The target is a TetR/AcrR family transcriptional regulator from the Terrabacteria group.

Target sequence: MSEQRRQRLRMEISREAARLFWLQGIEATTGEQIADAVGLSVRTIWRYFRNKESCAEPVLMYSVEWFLSVLRSWPLECSFEEHYATELTKLAKRYREPDEEADDLAASKMIVLANTEPALRTTWLMACDQVEREFAVIIARRLQRATDDVEVRMHAAAATAVVRVFSEALNAAYLSGTDLATIGDPREHLARAVRQATGGAIGDPVVS

Starting minibinder sequence: SVEQEVKRLKPLILFLDFKRKLLLIMMGAKKNTPEVRRLKREIAEAVRRAMESQDPDEIRRLVRRHARLSHQLLKAV

Computed backbone of the complex, before any changes:
Amino acid sequence: MSEQRRQRLRMEISREAARLFWLQGIEATTGEQIADAVGLSVRTIWRYFRNKESCAEPVLMYSVEWFLSVLRSWPLECSFEEHYATELTKLAKRYREPDEEADDLAASKMIVLANTEPALRTTWLMACDQVEREFAVIIARRLQRATDDVEVRMHAAAATAVVRVFSEALNAAYLSGTDLATIGDPREHLARAVRQATGGAIGDPVVS
Amino acid sequence: SVEQEVKRLKPLILFLDFKRKLLLIMMGAKKNTPEVRRLKREIAEAVRRAMESQDPDEIRRLVRRHARLSHQLLKAV
């Protein structure tokens, strides 16, 4: 089986697991129910996932993929605020199929459910760890330091905490119907908050 | 079942509508041309019809219509 095909199947399983977790909670959801929902045997599910809780991993990793791409594509010559705003505008103007939006919705639900389901919390924090690793790479390069330098690691951790809390708050607002006006302008708030939390390590263009 | 499909589809159009509103805020959208007002009305109508419907085929059509109208709106602002 090709890696591409394996990842598509993992994502299909993850979608149905996320749906069941949202409807009835993790405790009430069984591997047999997930298997039935995707038309596979439970043995096949366990070939791809160690346990039912890990079935949410592809959906939760999907939730951070866009932001990872933003970080990886940040040019040296522009500020993070400018780059983030540009990438948000590009995202807003791209037509997205309803099936892609359904995946975004599933991710939103899992992020919110992770606040009350410890097993999902662990998975969500592991997805955020990928963001932290990317921040560390970027900060190390921009500061001309090693990625394991304590200062680099501290900045990466701070940046990630800001992004995580912002994502959690935004998704909670959506699912509770909170007025968007109370959140403010995420375009400026997130990038500015990251700059403040890192003391500018994430912010200005690189100058020599 | 039909009931389960309807329960799956209605949250999706509400999510799409929330994201549309968020993206307008993020873009700093200021234009209020007659075209923009028309698109907003048609989008609101698509949401209303989808939430009142019990026909999953109709709701799927309205979800797709919302997506197309939202794309047009985001380009027009």
């Amino acid at each position: 089986m090709s890696e591409q095909r394996r990842q598509r199947l993992r994502m299909e399983i993850s979608r149905e697991a996320a749906r069941l977790f949202w409807l009835q909670g993790i405790e009430a959801t069984t591997g047999e129910q997930i298997a039935d929902a995707v038309g596979l045997s439970v043995r096949t599910i366990w070939r791809y996932f160690r346990n039912k809780e890990s079935c949410a991993e592809p959906v939760l990793m999907y939730s951070v993929e866009w932001f990872l791409s933003v970080l990886r594509s940040w040019p040296l010559e522009c500020s993070f605020e400018e780059h983030y705003a540009t990438e948000l505008t590009k995202l807003a103007k791209r037509y997205r199929e309803p099936d892609e939006e359904a995946d975004d919705l599933a991710a939103s639900k899992m992020i919110v459910l992770a606040n009350t389901e410890p097993a999902l919390r662990t998975t969500w924090l592991m997805a955020c760890d990928q963001v932290e690793r990317e921040f560390a790479v970027i900060i190390a390069r921009r500061l001309q330091r090693a990625t394991d330098d304590v200062e680099v690691r501290m900045h990466a951790a701070a940046a990630t905490a800001v992004v995580r809390v912002f994502s959690e708050a935004l998704n909670a607002a959506y699912l509770s119907g909170t007025d968007l006006a109370t959140i403010g302008d995420p375009r400026e708030h997130l990038a500015r908050a990251v700059r403040q939390a890192t003391g500018g390590a994430i912010g200005d263009p690189v100058v020599s | 079942s039909v009931e389960q499909e309807v329960k799956r589809l209605k949250p999706l159009i509400l999510f799409l509508d929330f994201k549309r509103k968020l993206l307008l805020i993020m873009m700093g959208a200021k234009k209020n041309t007659p075209e923009v007002r028309r698109l907003k009305r048609e989008i609101a109508e698509a949401v209303r019809r989808a939430m009142e419907s019990q026909d999953p085929d109709e709701i799927r059509r309205l979800v797709r219509r919302h997506a197309r109208l939202s794309h047009q709106l985001l380009k027009a602002v």

All structures and binding effects described here, however plausible, are computed and have not been measured.

The first step, L12M in the binder's helix 1, is predicted to impair binding. L12 rests against target residues E101 and A102, and with methionine there the binder can no longer be placed reliably. The branched leucine may fit this patch better than a longer, more flexible chain. The starting design remains the current lead.

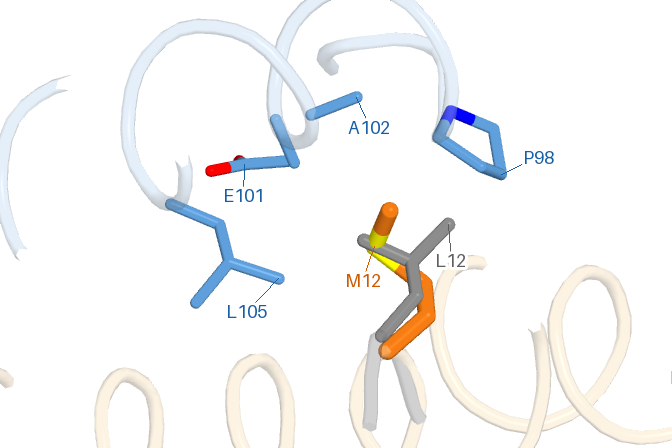
L12M with the old side chain in gray, the new one in orange, and target residues P98, E101, A102 and L105 in blue. Each close-up shows one of several predicted models, with close polar atoms joined by dashes; the text counts only contacts that most of the models share.

R64M, in helix 3, leaves predicted affinity about where it was. The arginine only grazes the target's P98, whereas methionine packs against it, and the binder's A67 also comes to touch that proline. The added contact brings no evident advantage, and the replacement is not kept.

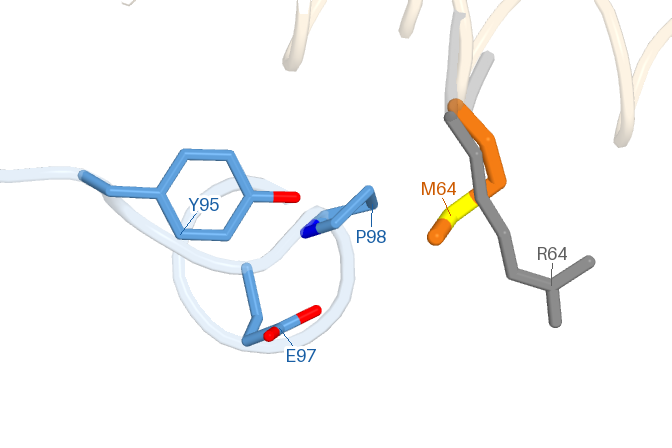
R64M beside target residues Y95, E97 and P98.

With K19M in helix 1, predicted affinity falls. K19 forms salt bridges with the target's E101 and D104, although it also lies near the positive R96. Methionine keeps much of the length but none of the charge, and the variant has no dependable pose. The attraction to the acidic pair probably outweighs any repulsion from R96, so lysine stays.

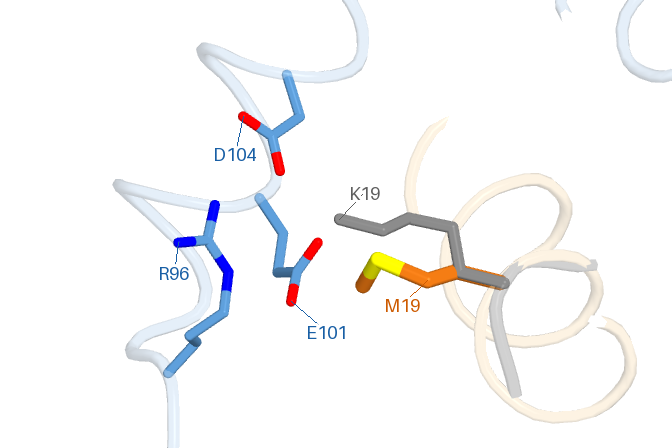
K19M, laid onto the earlier design's pose, with target residues R96, E101 and D104.

F18D, also in helix 1, underperforms in silico. The phenylalanine ring lies on a largely nonpolar surface made by the target's A173, Y174 and L180. No convincing complex emerges with aspartate, plausibly because a short, charged group cannot cover that surface and is costly to strip of water. F18 is retained.

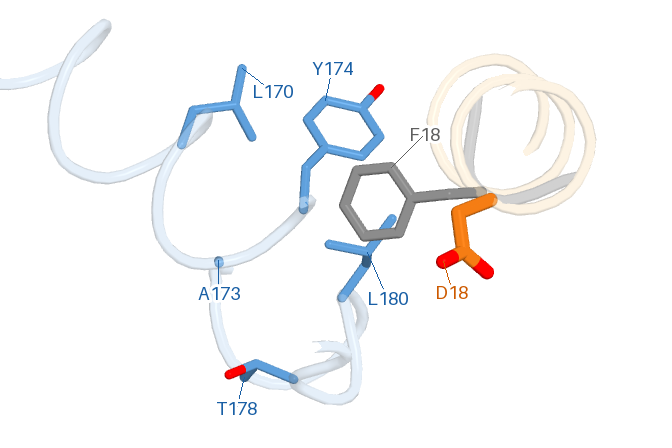
F18D among target residues L170, A173, Y174, T178 and L180.

The helix 3 replacement A67E is computed to be strongly unfavorable and is dropped. The alanine's methyl group sits against the target's Y95, while the glutamate variant's placement is uncertain. A negative charge may be hard to accommodate between that ring and the target's nearby E101.

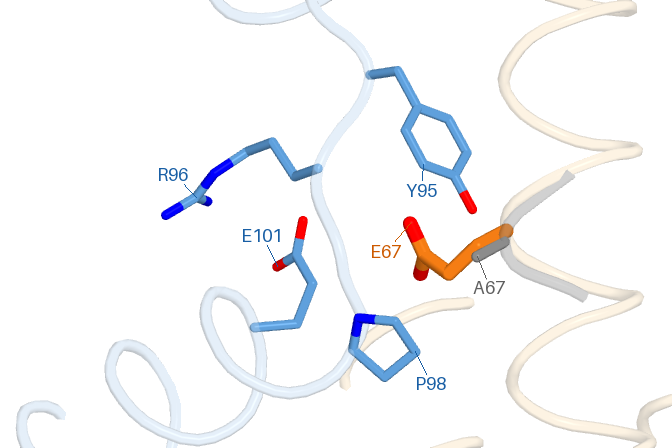
A67E with target residues Y95, R96, P98 and E101.

L14W, in helix 1, is expected to give a weaker binder. L14 hardly reaches the target's Y174, yet tryptophan leaves the binding mode unresolved. Losing so marginal a contact does not account for the result, though the bulky indole might disturb the packing nearby. The current lead is still the starting design.

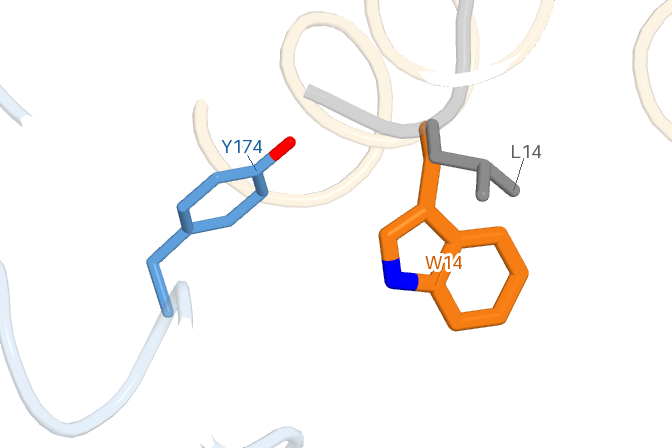
L14W next to the target's Y174.

Predicted affinity rises sharply with R8E, near the beginning of helix 1. The arginine has no lasting contact with the target, but glutamate lies against the target's R19 and forms a salt bridge with it. Reversing the charge appears to turn a possible repulsion into an attraction and to extend the interface. This variant becomes the current lead.

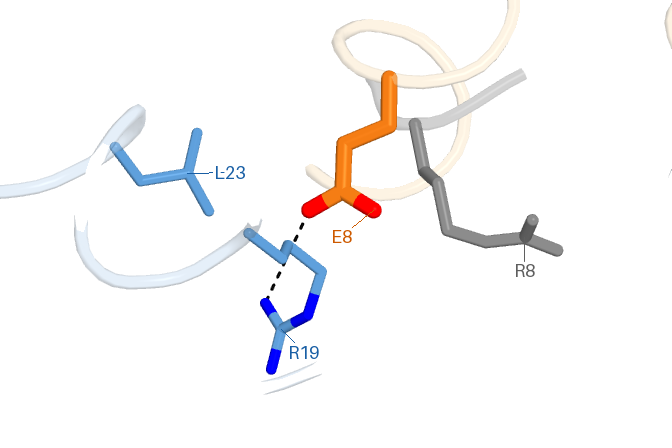
R8E with target residues R19 and L23.

On that background, L14F in helix 1 underperforms by a wide margin in silico and is set aside. Neither leucine nor phenylalanine holds a steady contact with the target, and the only gain is between the binder's I25 and the target's P186. The contacts do not explain the drop. Together with L14W, it suggests that this position tolerates aromatic bulk poorly.

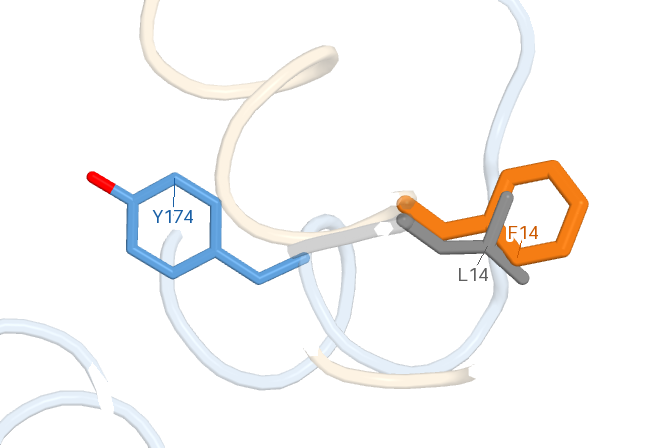
L14F next to the target's Y174.

P11E, in helix 1, is predicted to improve binding greatly. In the current lead, proline merely brushes the target's L105. Glutamate makes a salt bridge with the target's K109 and a backbone hydrogen bond to Y174, a bond that proline also shows in the starting design. Elsewhere, the binder's F18 and H71 lose touch with the target's A173 and R94, respectively. The new charge pair is a likely source of the gain, and removing a proline may also steady the helix. The current lead now carries R8E and P11E.

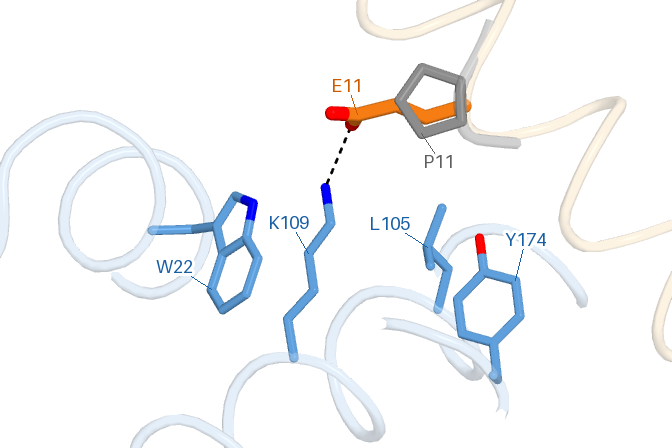
P11E with target residues W22, L105, K109 and Y174.

The next step, A67I in helix 3, is computed to be neutral. Isoleucine keeps alanine's contacts with the target's Y95 and P98 and reaches E101, but the binder's V63 comes away from P98, so the changes may cancel. Since a larger side chain fits here, the trouble with A67E more likely comes from charge than from size. Alanine is kept.

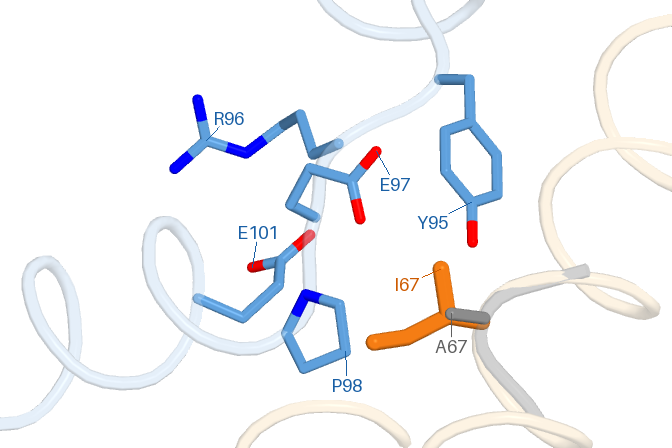
A67I among target residues Y95, R96, E97, P98 and E101.

L16Y, in helix 1, performs on a par with the current lead in silico. Like leucine, tyrosine lies against the target's E101, and it also touches P98 and hydrogen bonds to the backbone of R96 and E97. Meanwhile the binder's A67 loses its contact with P98. That loss, or the cost of taking polar groups out of water, may offset the new bonds. The replacement is not adopted.

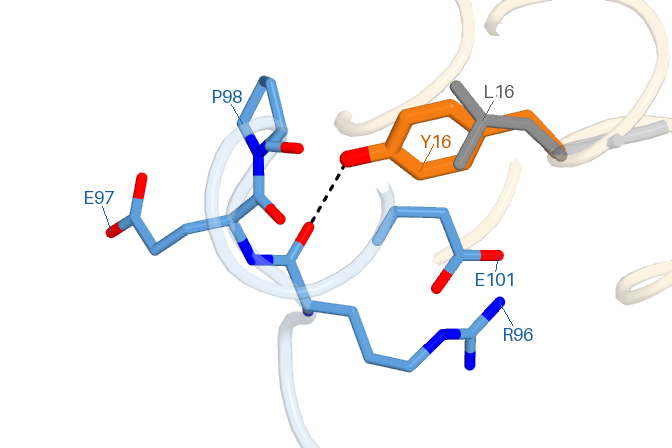
L16Y with target residues R96, E97, P98 and E101.

Predicted affinity holds steady with K75Q, near the end of helix 3. Lysine makes only glancing contact with the target's K93, while glutamine hydrogen bonds to that residue's backbone. A bond at the rim of the interface competes with water and may be worth little. K75 stays.

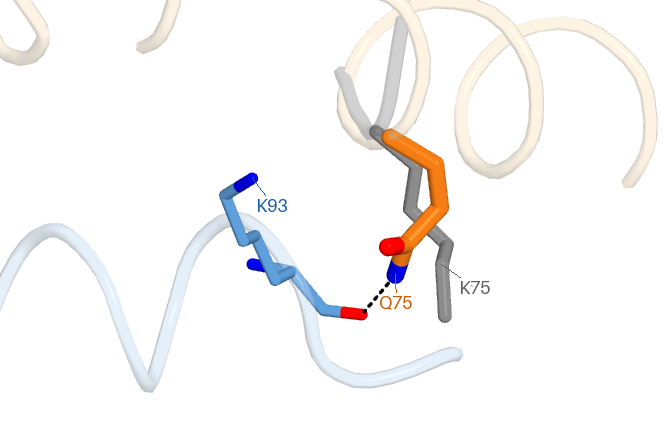
K75Q beside the target's K93.

M26F, late in helix 1, is expected to give neither a stronger nor a weaker binder. Both residues touch the target's L88 and make a backbone hydrogen bond to R187, and the ring trades methionine's packing against P186 for packing against R187. The site seems to accept either large nonpolar side chain, and the current lead keeps methionine.

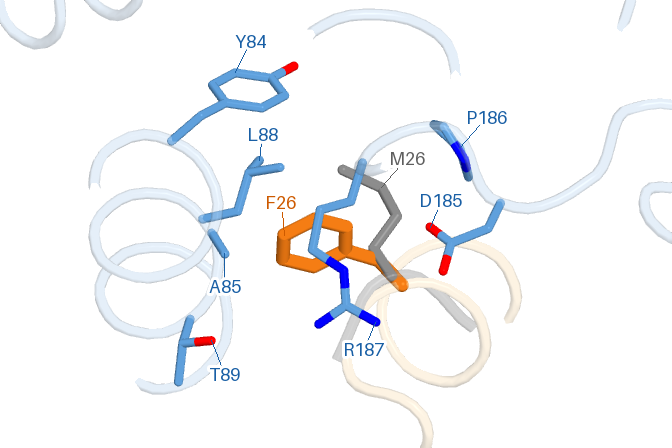
M26F among target residues including Y84, L88, T89, P186 and R187.

L16M, in helix 1, outperforms the current lead in silico. Leucine and methionine both rest on the target's E101, so the contacts offer no clear reason. An unbranched, flexible chain might settle more comfortably along the glutamate's carbon atoms. The replacement is carried forward with R8E and P11E.

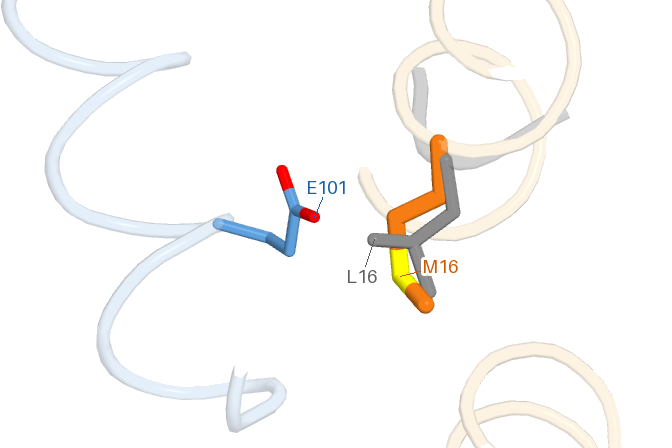
L16M beside the target's E101.

With L74F in helix 3, predicted binding is essentially unchanged. Leucine touches the target's A92, and phenylalanine spreads over both A92 and K93. The wider coverage seems to add little at this edge of the site, and leucine is retained.

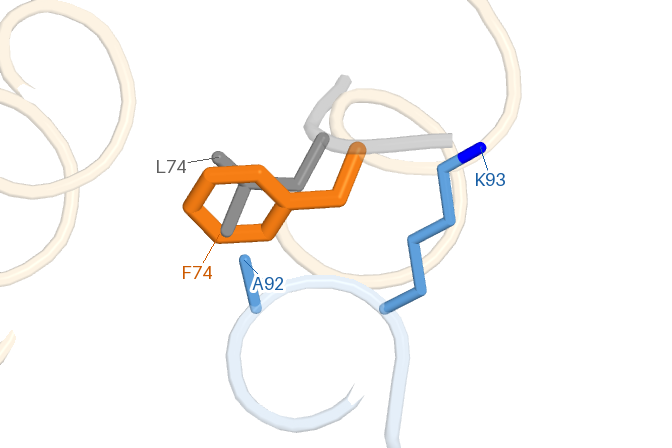
L74F with target residues A92 and K93.

Predicted affinity falls steeply with M16K in helix 1. Lysine packs against the target's E101 as methionine does, but forms no salt bridge despite the opposite charges. The binder's K21 and H71 pick up contacts with the target's L180 and R94, respectively, while its A67 separates from the target's P98. Leucine, tyrosine and methionine are all tolerated at position 16, so a reasonable inference is that a partly buried charge is costly here, especially one turn from the binder's own K19. Methionine stays.

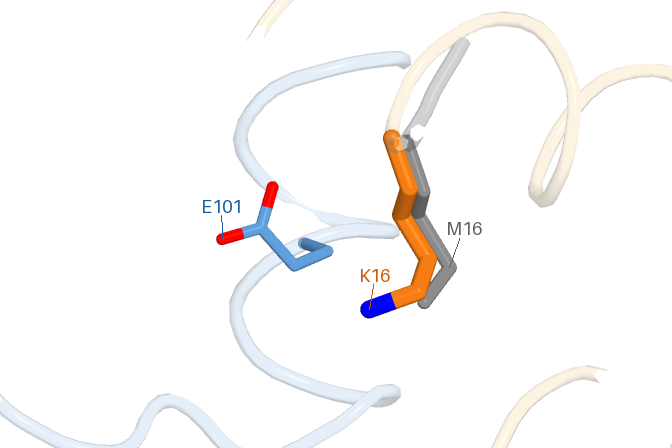
M16K beside the target's E101.

R64Y, in helix 3, makes no appreciable difference to computed affinity. Tyrosine lies against the target's P98, which arginine scarcely reaches. As with R64M, closer contact with this proline from position 64 appears to be worth little, and the replacement is not kept.

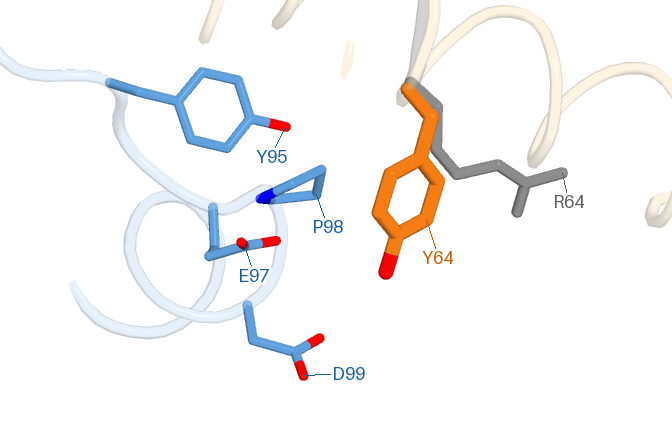
R64Y with target residues Y95, E97, P98 and D99.

The best design overall combines R8E, P11E and L16M. It is expected to be a much stronger binder than the starting design, and its interface is predicted with confidence.

Final sequence: SVEQEVKELKELILFMDFKRKLLLIMMGAKKNTPEVRRLKREIAEAVRRAMESQDPDEIRRLVRRHARLSHQLLKAV

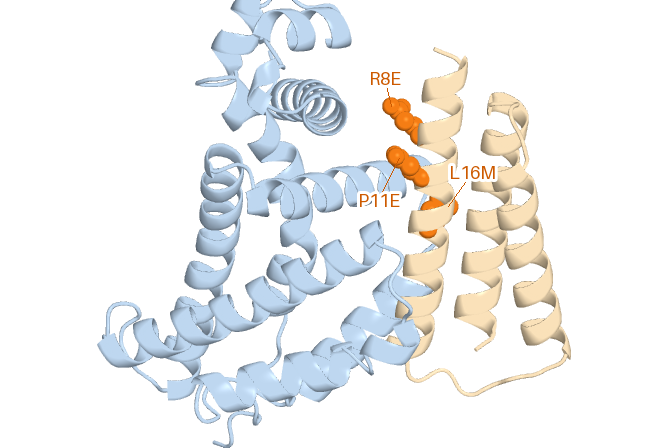
The whole final complex, with the target in pale blue, the binder in pale orange, and the side chains from R8E, P11E and L16M as orange spheres.

For this target, the predictions favor a binder whose helix 1 combines matched charges with a long nonpolar face. They favor glutamates at binder positions 8 and 11, opposite the target's R19 and K109, and lysine at 19, opposite E101 and D104. Around these, the binder's L12 and F15 cover the target's helix from E101 to L105, while F15, F18, L22 and I25 gather on the patch that includes the target's Y174 and L180. Position 16 does best with methionine among the residues tried, and position 26 accepts methionine or phenylalanine against the target's L88. The binder's L23, M27 and L74 meet the target's A92, and V63, A67 and H71 of helix 3 lie along the target's Y95 and P98, with alanine or isoleucine suiting position 67.

The predictions argue against acidic residues at binder positions 18 and 67, lysine at 16, aromatic rings at 14, and methionine in place of L12 or K19. Extra contacts from positions 64, 74 and 75 bring no clear computed benefit. The largest predicted gains come from giving the target's basic residues R19 and K109 acidic partners while leaving the nonpolar face intact.